The target is an AMP-binding enzyme from Actinomycetes, possibly just one domain of it.

Target sequence: MDDRGYLHVVDRIKDVIVTGAENVFSSEVDGVLAAHPAVAGCAVIGLPDGQWGERVHAVVVLAQGAGVTADELRGFCRDRLAGYKVPRTVEFADALPVSAAGKVLKRQLRDERR

Starting binder sequence: SIKMELEAILVAILEEKAKLKSIKEYLEEEYKKAGYKSPELKSQIKSVRNAMMGLNKAWLYYFHLYEQQ

Predicted starting complex, target first:
Amino acid sequence: MDDRGYLHVVDRIKDVIVTGAENVFSSEVDGVLAAHPAVAGCAVIGLPDGQWGERVHAVVVLAQGAGVTADELRGFCRDRLAGYKVPRTVEFADALPVSAAGKVLKRQLRDERR
Amino acid sequence: SIKMELEAILVAILEEKAKLKSIKEYLEEEYKKAGYKSPELKSQIKSVRNAMMGLNKAWLYYFHLYEQQ
Repeated sequence: MDDRGYLHVVDRIKDVIVTGAENVFSSEVDGVLAAHPAVAGCAVIGLPDGQWGERVHAVVVLAQGAGVTADELRGFCRDRLAGYKVPRTVEFADALPVSAAGKVLKRQLRDERR
Repeated sequence: SIKMELEAILVAILEEKAKLKSIKEYLEEEYKKAGYKSPELKSQIKSVRNAMMGLNKAWLYYFHLYEQQ
């Protein structure tokens, strides 16, 4: 990883998920999931995992009236991302916690699931 | 500051994982050249992977502390 890659990692420590032999930027996975028409909102987070250190976990809010399964969303990700970046687990939620500025509070999502 | 110290630790963990990943990739290529039949290379690959998993555990610990800052 070059010096520019190193500096980008420092700037985005909160975004890194350490899983197995890989590092995953949660925002990359966020962007892929957000492109799915059934997804009204999503947040990709790292959760502790006995096998991987962290696992990639997606919390998804479905668009009203949409019907998609976790396996379908994982398949959508698999078609667009390297395999280790695909969420190992997908959770459906009614809403995501957001700040006053409208930013998803990923720390709160992690804390609730620890 | 404590936050800056934790950031440095987290960066160091990611740097060490990157070095170990490069070593693992080198060893995997050598293992392939050996026809997947070298117990010594297989053992070295496993040792590198185990070290990377140890870094994941350290990351979890220090990232949790970092988020509390």

All structures and binding outcomes here are computed predictions, and none comes from an experiment.

How does the binder fare with F63W and E67Q, both in its second helix? It scores far below the starting design, which remains the running best. In that design, F63 rests against the target's I13, K14 and R110, while E67 forms salt bridges with the target's R110 and R114. The variant has no reliable predicted binding position. Tryptophan may be too bulky here, and neutral glutamine gives up the charge pairing, but the two effects cannot be separated.

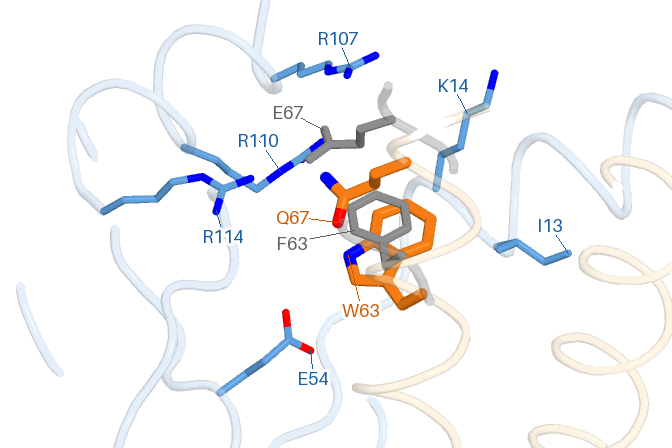
F63W and E67Q beside target I13, K14, R110 and R114, with old side chains in gray, new ones in orange and target residues in blue. Throughout, dashed lines are the polar contacts of just the one model drawn; the text counts only contacts that most of the models share.

What do M53T, N56T and F63Q do to the second helix? The variant scores far below the running best and cannot be placed with confidence. Binder M53 lies against the target's G20 and W52, and N56 hydrogen-bonds to the backbone of both. Threonine is shorter than either and less suited to a helix, while glutamine replaces F63's ring with a polar group. Any of these could contribute.

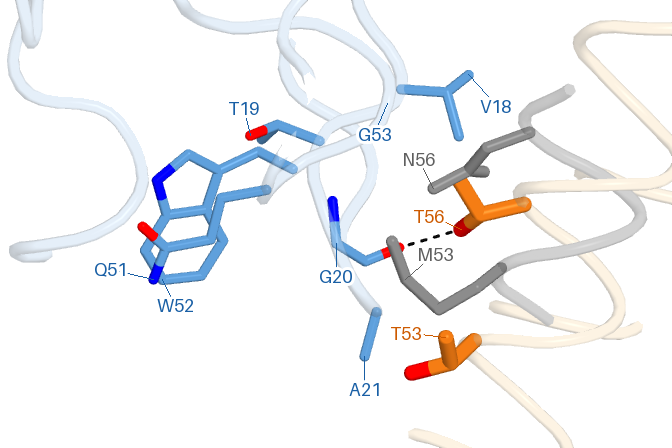
N56T and M53T near target V18, G20, A21 and W52.

Suppose the binder takes L14Y in its first helix, with L60A and E67A in its second: where does it land? Far below the running best is where it scores. Binder L14 touches target V16, L60 covers target G53 and E54, and E67 pairs with arginines. The alanines remove nonpolar surface and a charge, which may explain the uncertain docking regardless of what tyrosine does.

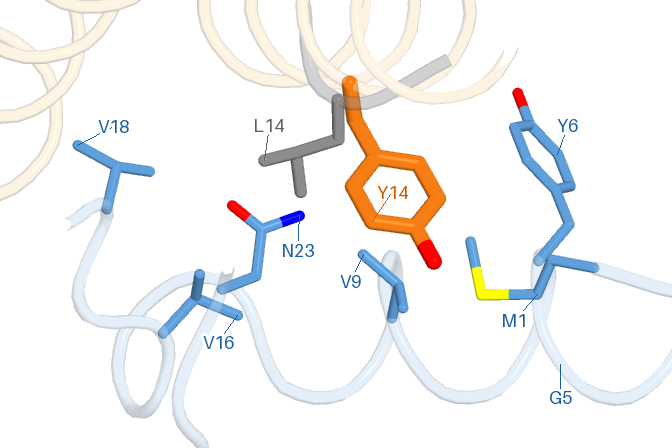
L14Y, overlaid on the earlier design's pose, near target Y6, V9, V16 and N23.

How do K17L, R49E and F63Y compare with the running best? Together they score far below it, with no dependable binding mode. Binder K17 hydrogen-bonds to the target's N23 and to the backbone of G20 and E22, which a leucine side chain cannot do. R49E reverses a charge that only grazes the target, and F63Y adds a hydroxyl to a packed ring. The lost hydrogen bonds are a plausible cause, though not an isolated one.

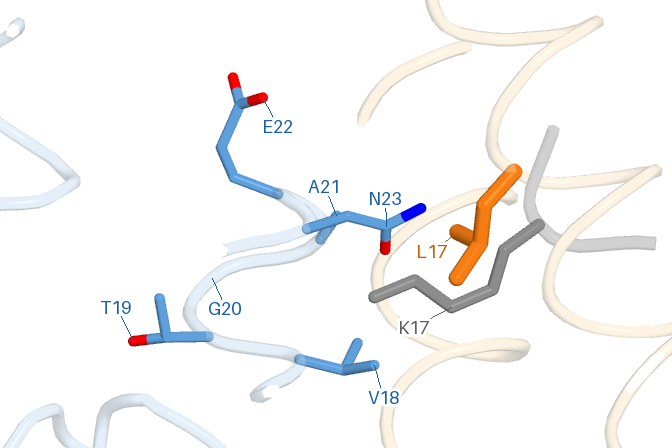
K17L near target G20, E22 and N23.

What follows from L14V and K21T in the first helix? The pair scores far below the running best. Valine has less reach toward target V16 than leucine, and threonine cannot reproduce binder K21's salt bridge with target E22. Both also branch close to the backbone, which helices tend to disfavor, so the failure to find a clear fit could reflect shape as well as lost contacts.

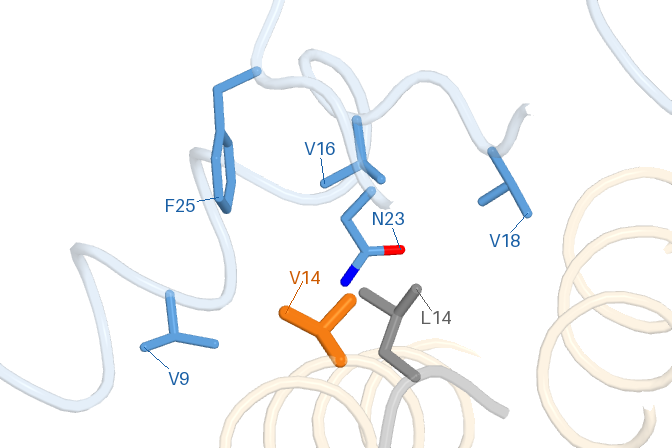
L14V near target V9, V16 and V18.

How does a variant with M53L and Y66F perform? It scores below the running best. Binder L53 keeps target G20 but loses W52, and F66 keeps target K14 but loses I13. Elsewhere, binder K17 loses its bond to the backbone of target E22, and F63 leaves target R110. Even these chemically mild swaps appear to thin the interface.

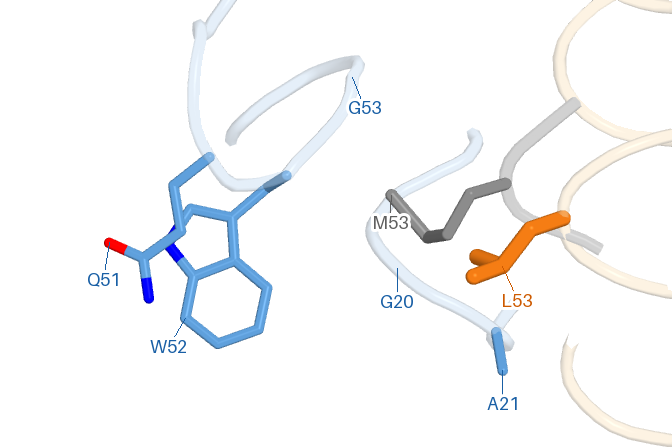
M53L near target G20 and W52.

What does L14F do on its own? It scores about level with the running best and is not carried forward. The ring keeps leucine's contact with target V16 and reaches N23 and F25 too. Binder L60 gains target V18, while F63 loses target R110. There seems to be room for a larger nonpolar side chain here, but extra contact brings no clear predicted benefit.

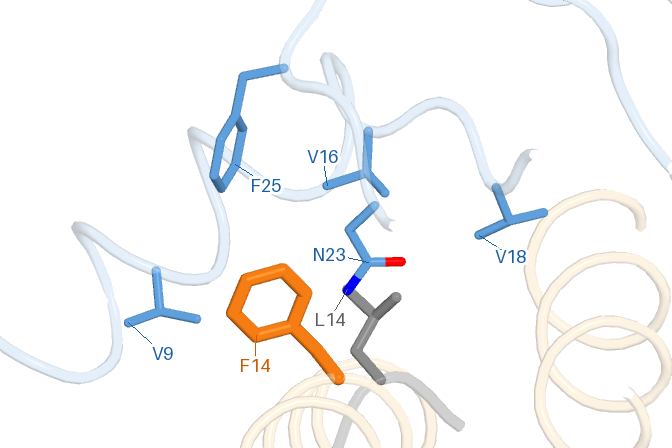
L14F near target V16, N23 and F25.

Where do E7R, L14N and K21R leave the binder? They leave it scoring far below the running best, with its position unresolved. Binder E7 lies against target I13, and arginine reverses its charge. Asparagine puts a polar amide where L14 meets the oily target V16. K21R preserves the positive charge facing target E22, making it the mildest edit chemically, but its own effect is unknown.

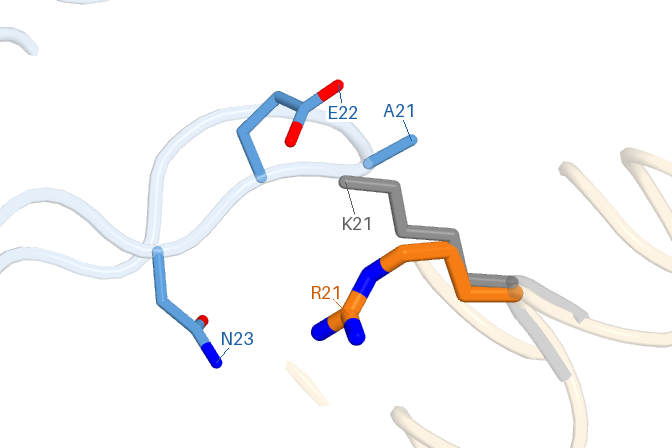
K21R, overlaid on the earlier design's pose, near target A21, E22 and N23.

What happens when L14Q is paired with K21V? The variant scores far below the running best and finds no convincing placement. Glutamine is a polar substitute for the leucine against target V16, and valine has no charge to offer target E22. Each edit mismatches a neighbor, and either could be responsible.

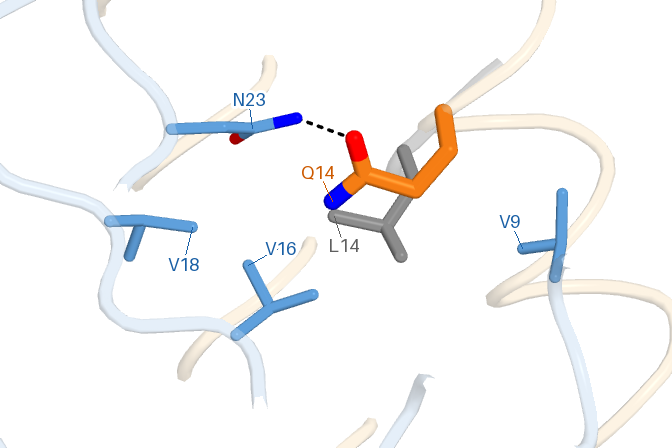
L14Q near target V9, V16 and V18.

What comes of K17N in the first helix and M52R in the second? This variant scores far above the starting design and becomes the running best. Binder M52 only leans on target A21, whereas R52 keeps that contact, hydrogen-bonds to A21's backbone and forms a salt bridge with target E22. The shorter N17 retains the bond to target N23 but gives up lysine's backbone bonds.

Nearby, binder K24 pairs with target E22, N56 bonds to E22's backbone and M53 meets target A21, although F63 loses target R110. Arginine seems well suited to this acidic turn with its exposed backbone, but the credit belongs to the pair of edits.

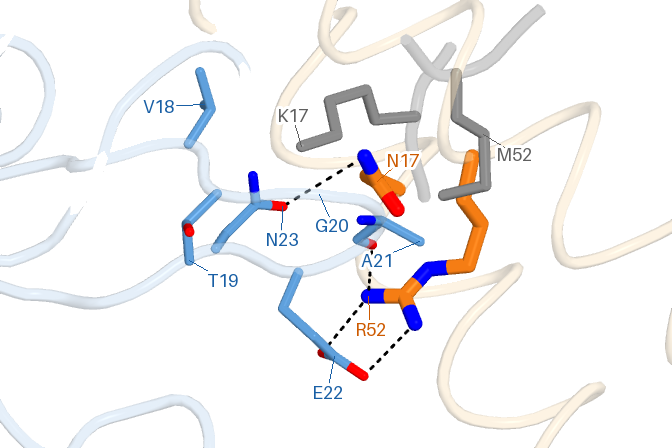
K17N and M52R near target A21, E22 and N23.

How does the binder respond to K21L, R49F and W59A? It scores far below the running best, and no trustworthy complex emerges. Binder K21 now hydrogen-bonds to target Y84 as well as pairing with E22, and leucine can do neither. Alanine removes the large ring that covers the target's I13, V16 and V18. These losses seem likelier causes than the edit to R49, which only brushes target A21.

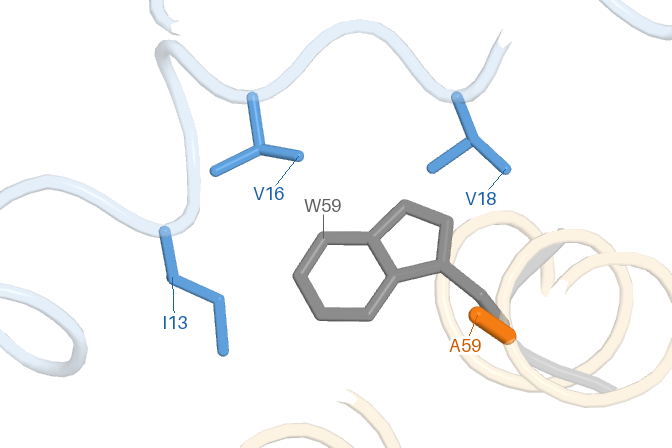
W59A near target I13, V16 and V18.

What is the effect of K24Q alone, in the first helix? The variant scores above the running best and takes its place. Binder K24 has a salt bridge with target E22, yet Q24 makes no lasting contact. Meanwhile, binder N17 and N56 both gain hydrogen bonds to the backbone of target A21. With binder K21 and R52 already serving E22, another positive charge may be surplus, and removing it may let the turn settle better.

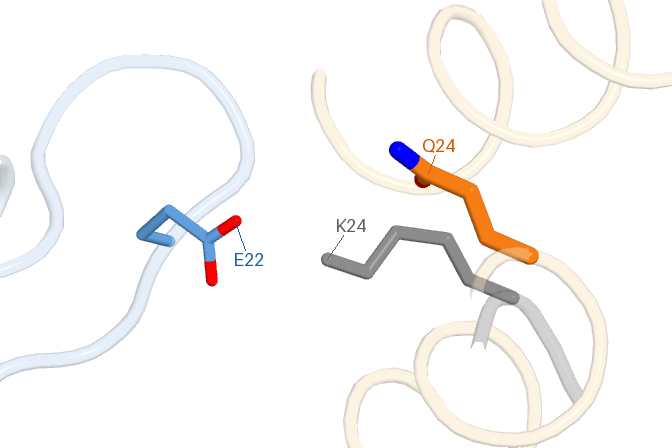
K24Q near target E22.

How do R52D and N56L work out in the second helix? They score far below the running best, without a credible docked structure. Aspartate replaces the partner of target E22 with a like charge. Leucine cannot make N56's hydrogen bonds to target N23 and the backbone of G20, A21 and E22. Both edits probably undermine the same polar network.

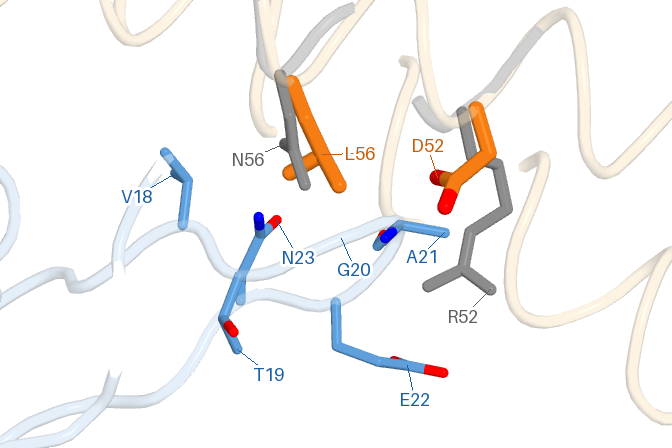
N56L and R52D, overlaid on the earlier design's pose, near target G20, A21, E22 and N23.

What results from K3A in the first helix, Y36N in the connecting loop and W59F in the second helix? The variant scores above the running best, so all these edits are carried forward. Binder positions 3 and 36 make no persistent target contact before or after. F59 still covers target V16 and V18 but loses tryptophan's contact with I13. A smaller ring may fit more comfortably, or the other edits may help the fold; the contacts do not explain the gain.

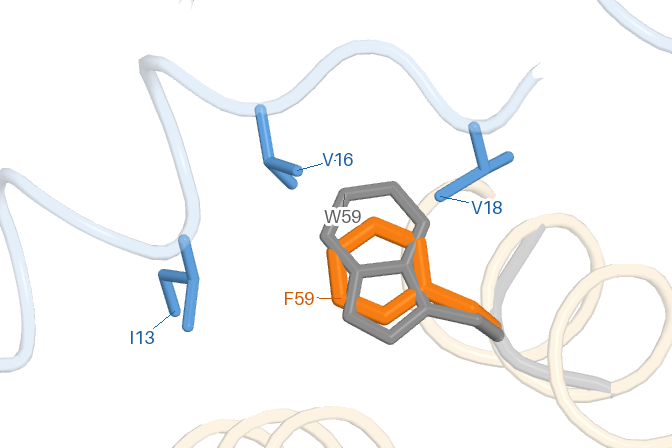
W59F near target I13, V16 and V18.

How does the combination of E7M, Y66I and E67L do? It scores far below the running best and has no well-defined fit. Binder E7 now hydrogen-bonds to target Y6, Y66 lies on target I13 and K14, and E67 pairs with target R110 and R114. The replacements are all nonpolar and lack those rings or charges, so added oiliness appears a poor trade at this end of the interface.

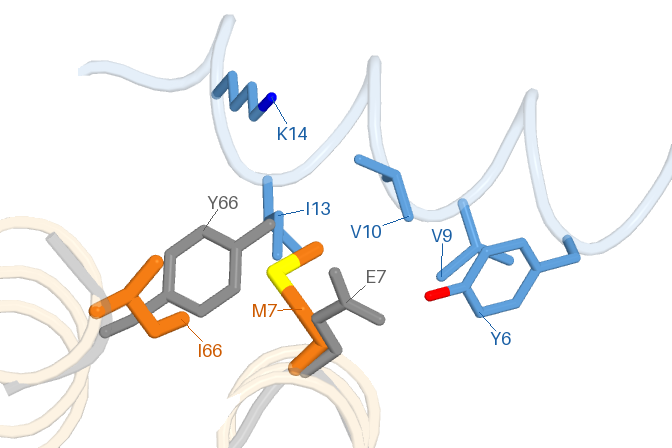
E7M and Y66I, overlaid on the earlier design's pose, near target Y6, I13 and K14.

What about N17I, K21V and Y66D? Their variant scores far below the running best, its placement again uncertain. Isoleucine and valine cannot supply binder N17's bond to the backbone of target A21, or K21's links to target E22 and Y84. Aspartate might attract target K14, but it lacks Y66's broad packing surface. No single loss can be blamed.

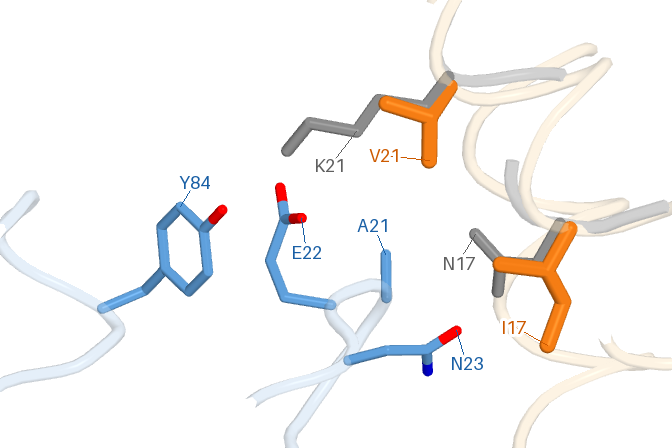
K21V and N17I, overlaid on the earlier design's pose, near target A21, E22 and Y84.

What does the binder make of L14E, R52E and E67D? It scores far below the running best and settles into no reliable position. Glutamate at binder position 14 sets a charge against nonpolar target V16, and at position 52 it would likely repel target E22. E67D keeps its charge but shortens the reach to target R110 and R114, with an effect that the other edits obscure.

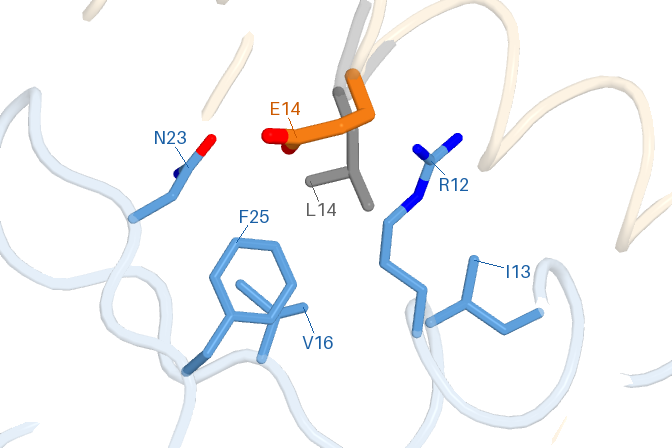
L14E, overlaid on the earlier design's pose, near target R12, I13 and V16.

Where does a variant carrying L14Q, N17D and M53F stand? It scores far below the running best. Glutamine again puts a polar group by target V16. Aspartate loses N17's ability to donate a hydrogen bond and brings negative charge near target E22, while phenylalanine may crowd the spot where M53 touches target A21. With no dependable structure for the variant, these remain inferences.

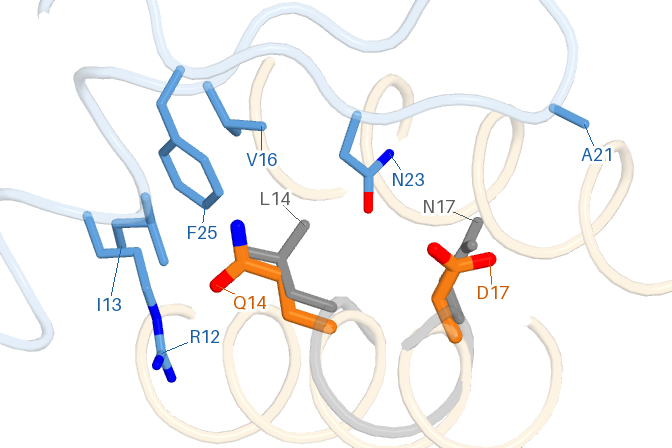
L14Q and N17D, overlaid on the earlier design's pose, near target V16, A21 and N23.

How do L14N, N17L and E28K fare in the first helix? They score far below the running best, with no assured binding mode. Exchanging leucine and asparagine puts a polar side chain by target V16 and a nonpolar one where N17 bonds to the backbone of target A21, plausibly mismatching both. Binder E28 has no stable target contact, so the contacts say little about reversing its charge.

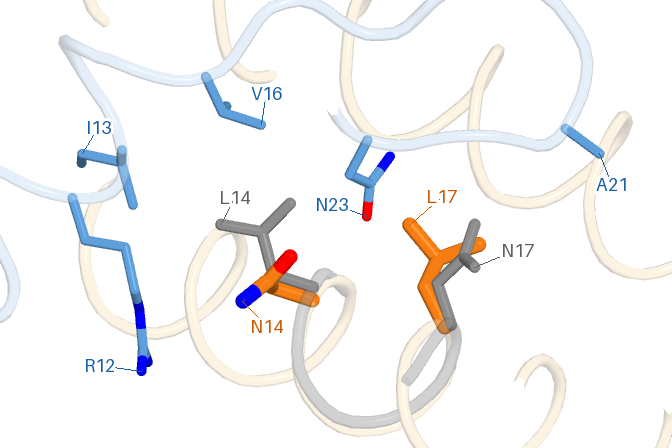
L14N and N17L, overlaid on the earlier design's pose, near target V16, A21 and N23.

The best design overall carries K3A, K17N, K24Q, Y36N, M52R and W59F. It scores far above the starting design, and its interface is predicted with confidence.

Final binder sequence: SIAMELEAILVAILEENAKLKSIQEYLEEEYKKAGNKSPELKSQIKSVRNARMGLNKAFLYYFHLYEQQ

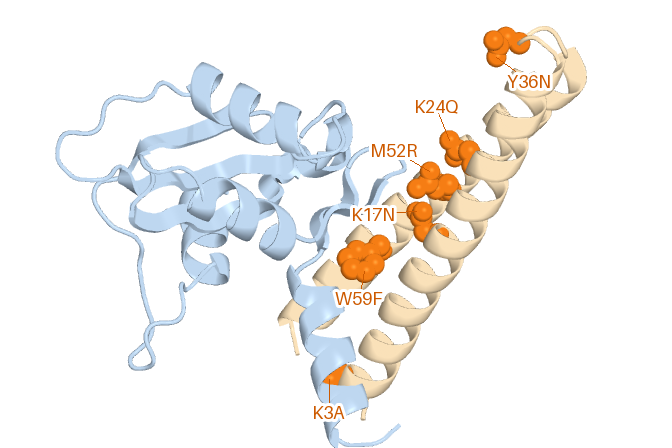
The whole final complex, with the target in pale blue, the binder in pale orange and side chains that differ from the start as orange spheres.

The predictions favor a binder that meets the target's turn from G20 to N23 with polar side chains. That means asparagines at binder positions 17 and 56 for backbone hydrogen bonds, and K21 and R52 to pair with target E22. More positive charge need not help, since glutamine scores above lysine at position 24.

Beside that turn, the predictions favor nonpolar cover for target V16 and V18: leucine or phenylalanine at binder position 14, phenylalanine at 59 and leucine at 60, with M53 against target A21. Farther along, binder E7, L10, F63 and Y66 cover the target's Y6, I13 and K14, and an acidic E67 pairs with target R110 and R114.

The predictions disfavor polar or smaller residues at binder position 14, nonpolar ones at 17, 21 or 56, negative charge facing target E22, and loss of the ring at 59 or the charge at 67. These warnings come from combined edits, so they are firmer as a pattern than for any one position.